# Side-chain substitutions in a nanobody against a cyanovirin-N domain

The target is a cyanovirin-N domain-containing protein from leotiomyceta.

Target sequence: MHFQTLLPAAVLLLATTVQGAHITWKRHSTNTCNDSGGQWHQATPGQCNALSETDRAIEIYVDDRNCNFVAYANQGCTGAVQHKYHGRGCHDMRSNDWSLRMEC

Starting nanobody, numbered sequentially along the chain: QVQLQESGGGLEQPGGSLRLSCATSGVPFSLLNPGWYRQAPGKQRELVATFEDEETIRYADFVEGRFTISRDNAKNTVYLQMNGLRPEDTAVYYCHALLLNEATLRVYEYWGQGTQVTVSS

All structures and binding effects described here come from computation, not measurement.

## 1. L98I

The CDR3 substitution L98I is predicted to improve binding, and the variant becomes the current lead. Leucine lies against target W40 and Y61, whereas isoleucine keeps only the Y61 contact. Branching closer to the backbone may fit this aromatic surface better, but the contacts alone do not explain the gain.

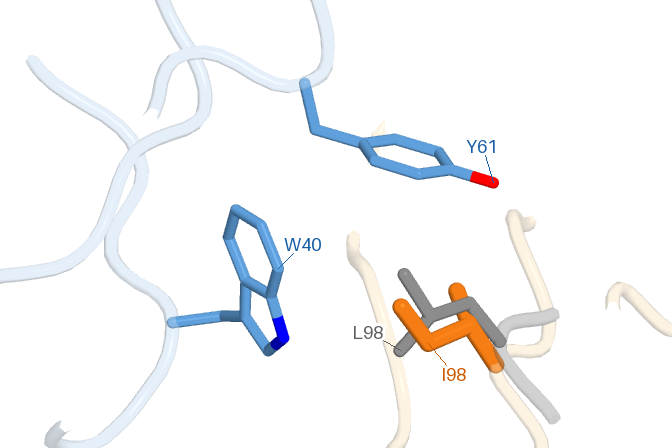
L98I beside target W40 and Y61, with the old side chain in gray, the new one in orange and target residues in blue. In every panel, a dashed line is a polar contact in that particular model; the text counts only contacts that most of the models share.

## 2. R58G

With R58G in CDR2, the variant scores far below the current lead. Arginine forms a hydrogen bond to target N34 and a salt bridge with target E59. Glycine has no side chain to do either, and the nanobody can no longer be placed reliably, which suggests that R58 is an anchor.

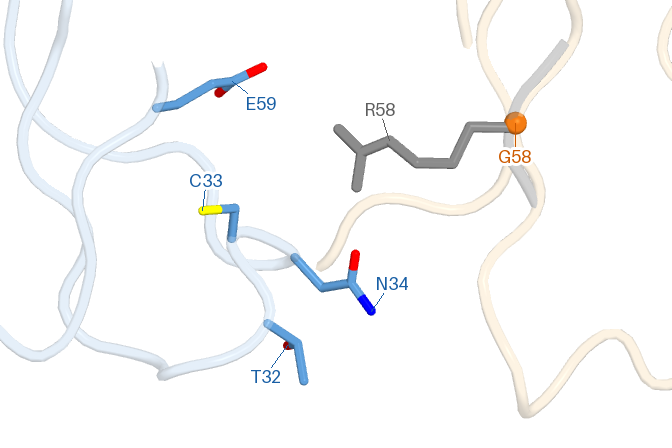
R58G overlaid on the earlier design's pose, near target N34 and E59.

## 3. D53S

D53S, also in CDR2, leaves predicted binding about the same and is not kept. Aspartate only grazes target R88, and serine makes no persistent contact. Despite the opposite charge nearby, the aspartate appears to contribute little.

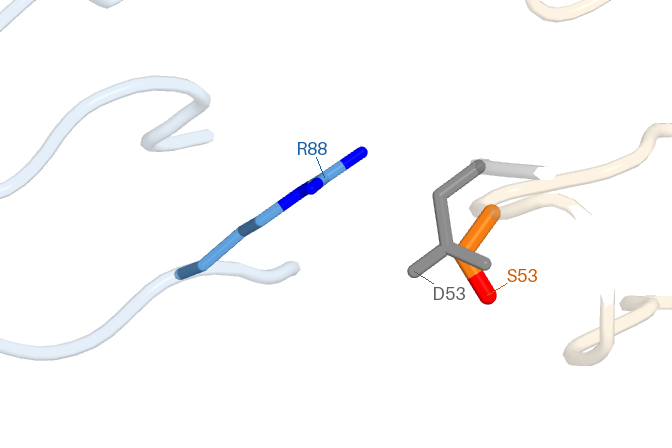
D53S beside target R88.

## 4. D53S and V107Y

Combining D53S with V107Y in CDR3 gives a much poorer predicted binder. In the current lead, V107 nestles against target T24, W40 and Y61; the variant has no dependable binding geometry. Since D53S alone is neutral, tyrosine is the likely cause, perhaps because its ring is too large for the space that valine fills.

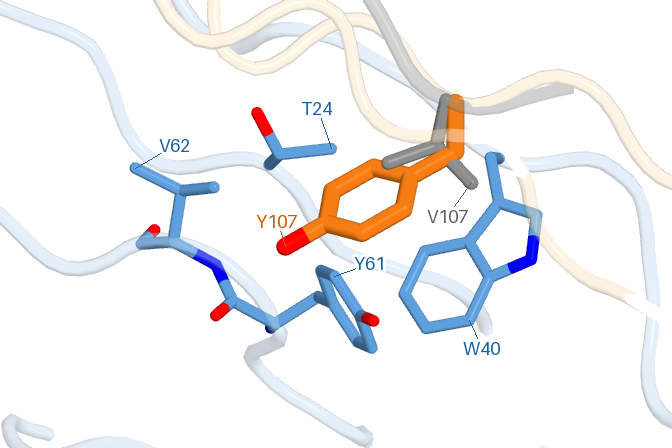
V107Y overlaid on the earlier design's pose, among target T24, W40, Y61 and V62.

## 5. V107K

V107K is predicted to destabilize the complex severely. No convincing arrangement replaces the fit of valine against target T24, W40 and Y61. In the same site, lysine would bring a long, charged side chain into a largely nonpolar patch near the like charge of target K26, a plausible reason for the loss.

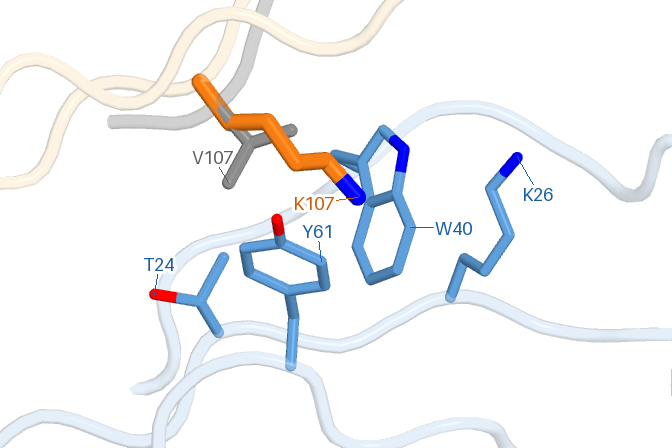
V107K overlaid on the earlier design's pose, among target T24, K26, W40 and Y61.

## 6. D53W and R106A

When D53W is paired with R106A in CDR3, the modelled interface improves, and both substitutions enter the current lead. Where aspartate only brushed target R88, tryptophan spreads over Y61, R88 and G89. Its broad indole ring is well suited to lying against aromatic and arginine side chains. Alanine, meanwhile, gives up most of the contact that binder R106 made with target Q42.

Other binder residues adjust. E54 gains a salt bridge with target R88, while E52 loses its backbone hydrogen bond to that residue, L100 its packing against target Y61, and L105 its backbone hydrogen bond to target Q42. The new tryptophan packing could explain the gain, but neither substitution is tested alone.

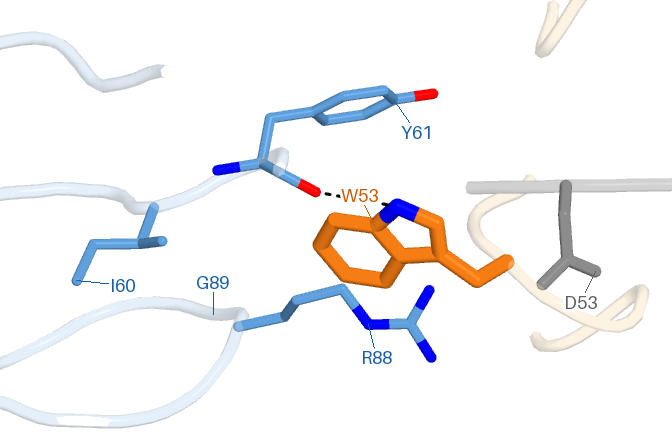
D53W beside target I60, Y61, R88 and G89.

## 7. E52R

The CDR2 variant E52R scores about level with the current lead, so glutamate stays. Arginine turns a like-charge encounter with target E59 into a salt bridge and also rests against target Y61. These contacts look favorable and leave the neutral result unexplained, although salt bridges often do little more than repay the cost of shedding water.

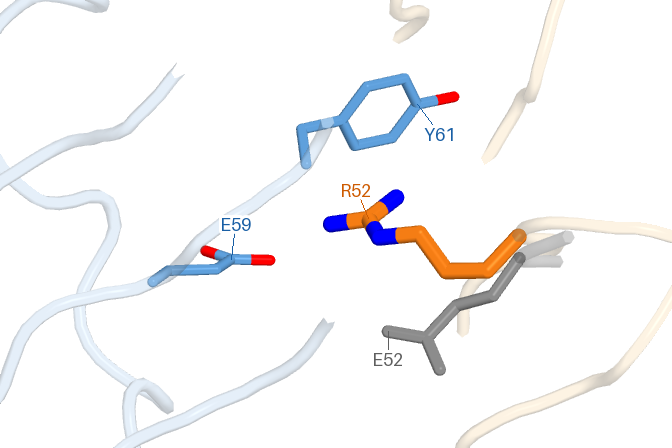
E52R beside target E59 and Y61.

## 8. W53V and E54W

Together, W53V and E54W are predicted to impair binding. Valine still reaches target Y61 but not R88 or G89, and the tryptophan at binder position 54 lies against R88 in place of a salt bridge. Either the smaller packing surface or the missing charge pair may be responsible.

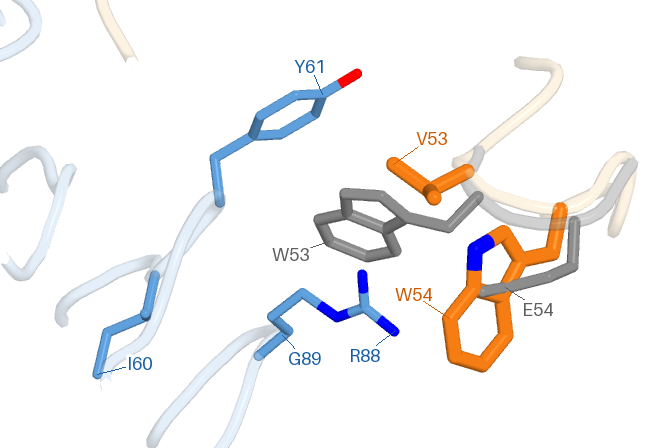
W53V and E54W beside target I60, Y61, R88 and G89.

## 9. R58H

The modelled interface deteriorates sharply with R58H. The arginine links to target N34 and E59 are removed, and the placement of the nanobody becomes uncertain. Histidine can form hydrogen bonds, but it is shorter and mostly uncharged at neutral pH, so it probably cannot serve the same partners.

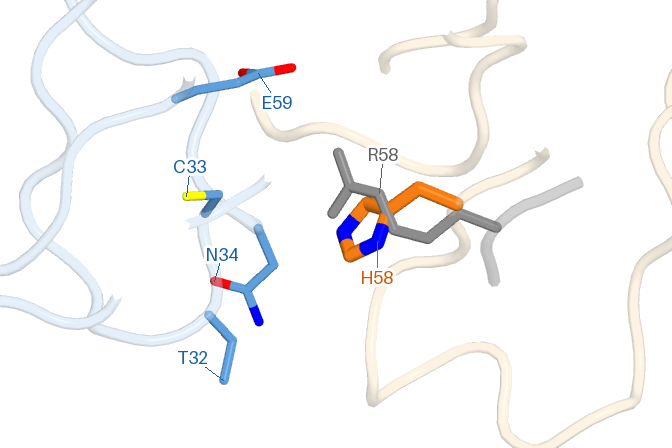
R58H near target T32, C33, N34 and E59.

## 10. R58Y

R58Y yields a far poorer predicted binder, with no well-defined complex. Tyrosine offers bulk and a hydroxyl group, yet lacks the flexible, positively charged side chain with which arginine engages target N34 and E59. Size alone seems insufficient here.

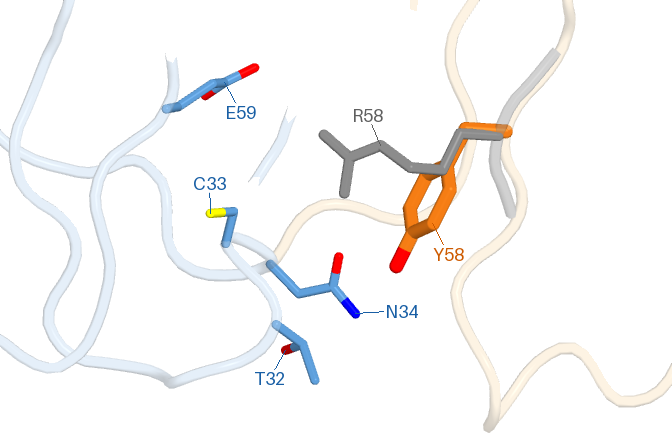
R58Y overlaid on the earlier design's pose, near target N34 and E59.

## 11. E109L

E109L in CDR3 is predicted to impair binding greatly. Glutamate forms a salt bridge with target K26 while lying against W40; with leucine, no reliable binding mode emerges. Leucine could in principle pack against the tryptophan, so the lost negative charge is the likelier explanation.

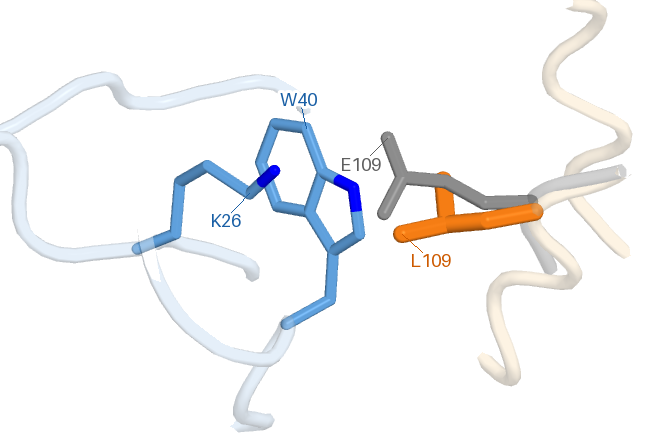
E109L overlaid on the earlier design's pose, beside target K26 and W40.

## 12. R58Q and A106R

A variant carrying R58Q and the reversion A106R scores far below the current lead. Glutamine holds neither target N34 nor E59, and the restored R106 only skims target Q42, as alanine does. The effects are not separated, but the lost contacts and the other substitutions at position 58 point toward R58Q.

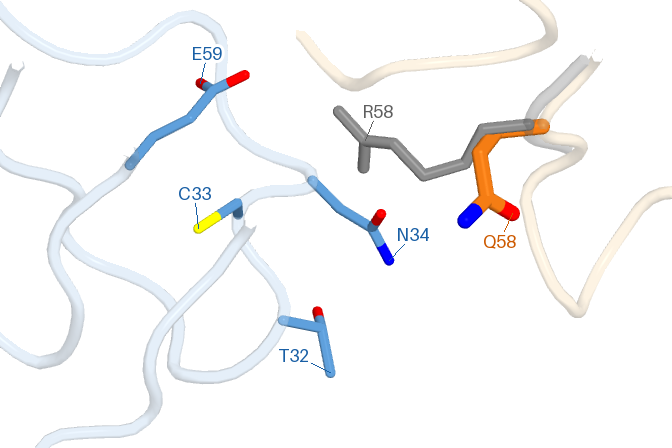
R58Q near target T32, C33, N34 and E59.

## 13. R58Y and L105I

Pairing R58Y with L105I in CDR3 is predicted to destabilize the complex strongly, leaving its geometry unresolved. In the current lead, R58 engages target N34 and E59, while L105 makes a backbone hydrogen bond to target T24 and rests against V62. R58Y causes a large loss by itself, so the effect of isoleucine cannot be judged.

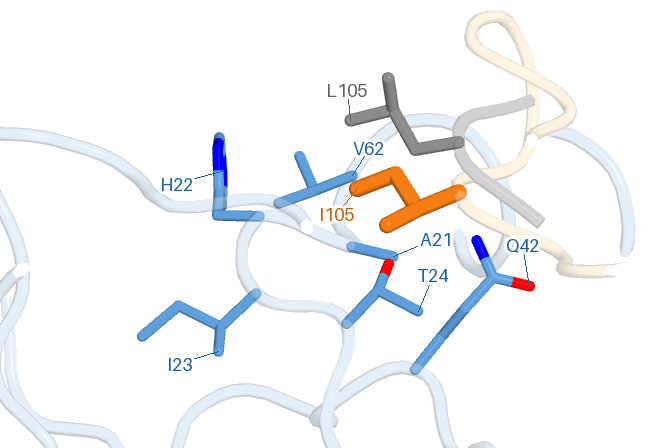
L105I overlaid on the earlier design's pose, near target H22, T24, Q42 and V62.

## 14. E54M and V107Q

With E54M and V107Q, the modelled interface deteriorates drastically, and no trustworthy orientation remains. Methionine cannot reproduce the salt bridge to target R88, and glutamine brings a longer, polar side chain to the patch formed by target T24, W40 and Y61. Both may contribute, though the result fits the losses seen with other large residues at binder position 107.

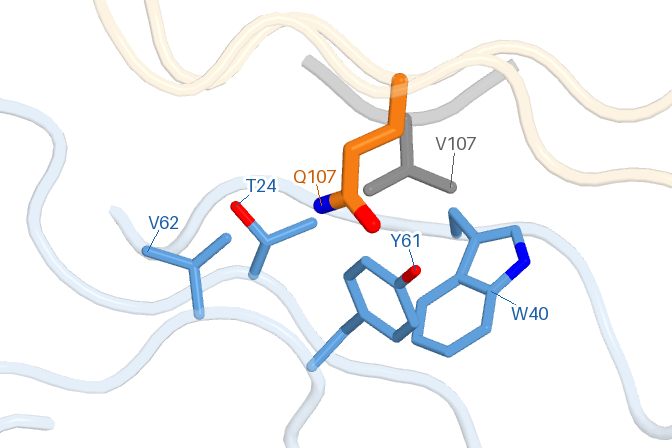
V107Q overlaid on the earlier design's pose, among target T24, W40, Y61 and V62.

## 15. R58L

R58L makes the nanobody a much poorer predicted binder, without a clear docking position. Leucine mimics the hydrocarbon stem of arginine but offers nothing polar to target N34 or E59. Taken together, the variants at this position suggest a need for both the reach of arginine and its charged, hydrogen-bonding tip.

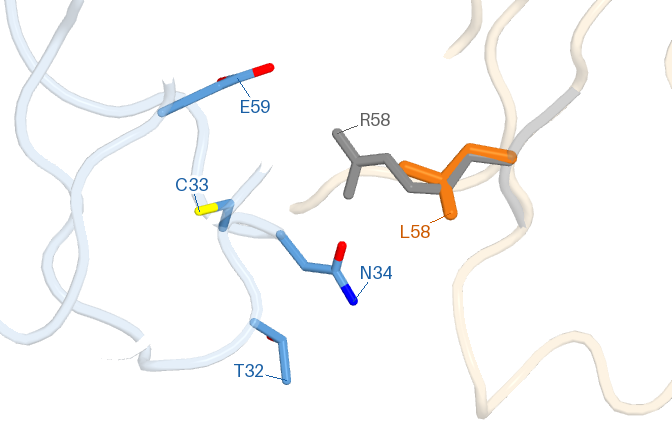
R58L overlaid on the earlier design's pose, near target N34 and E59.

## 16. N33S

Predicted binding is essentially unchanged by N33S in CDR1, and the current lead keeps asparagine. Both residues form a hydrogen bond to target Y61, so either small polar side chain appears adequate.

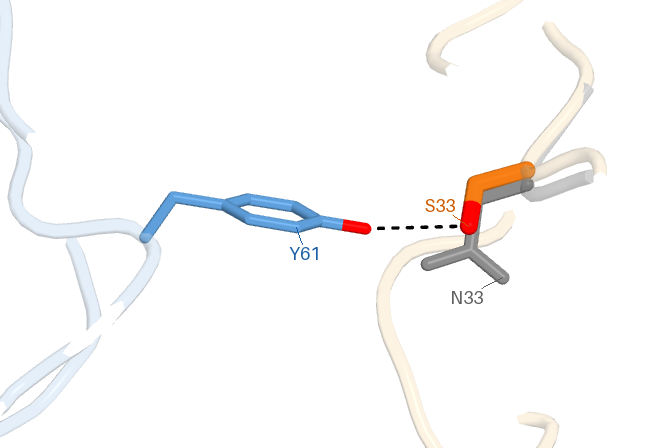
N33S beside target Y61.

## 17. E109D

E109D is predicted to stabilize the complex and is carried forward. Aspartate preserves the salt bridge with target K26 and the packing against W40, and adds a hydrogen bond to W40. Shortening the side chain by a methylene group seems to place the carboxylate where it can serve both partners.

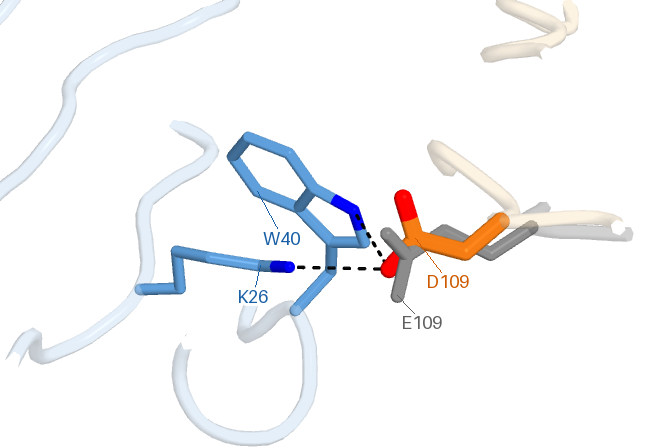
E109D beside target K26 and W40.

## The final design and what the target favors

The best design overall carries D53W, L98I, R106A and E109D. It is a far better predicted binder than the starting nanobody, and its interface is modelled with confidence.

Final sequence: QVQLQESGGGLEQPGGSLRLSCATSGVPFSLLNPGWYRQAPGKQRELVATFEWEETIRYADFVEGRFTISRDNAKNTVYLQMNGLRPEDTAVYYCHAILLNEATLAVYDYWGQGTQVTVSS

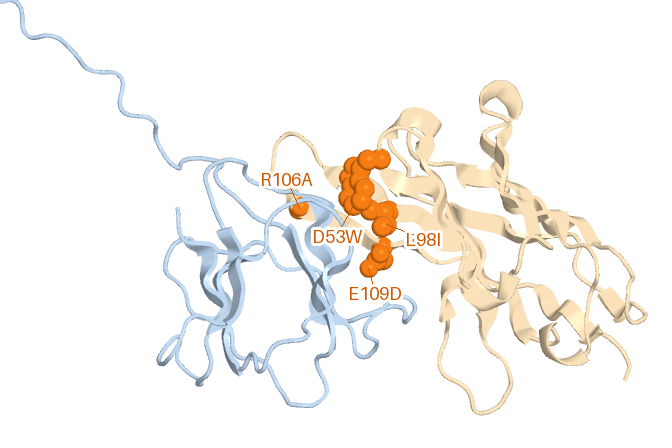
The whole final complex, with the target in pale blue, the binder in pale orange and the side chains that differ from the start as orange spheres.

The predictions favor closely fitted nonpolar side chains around target W40 and Y61. On the binder, this means a compact valine at 107 and isoleucine over leucine at 98. Position 53 has room for a tryptophan spanning target Y61, R88 and G89, favored in combination with alanine at 106. Backbone hydrogen bonds from binder L47, T104 and L105 to target N34, Q42 and T24, respectively, support this packing.

Around that patch, the predictions favor specific charged groups. Binder position 58 calls for arginine, which keeps its hydrogen bond to target N34 in the final model, although the earlier salt bridge with E59 is not evident there. Position 109 calls for an acid facing target K26, preferably aspartate. Glutamate at 54 pairs with target R88, but its value is never tested alone. Positions 33 and 52 tolerate the alternatives tried.

The changes to avoid, on these predictions, are replacing R58, removing the negative charge at 109, and putting a bulky, charged or long polar side chain at 107.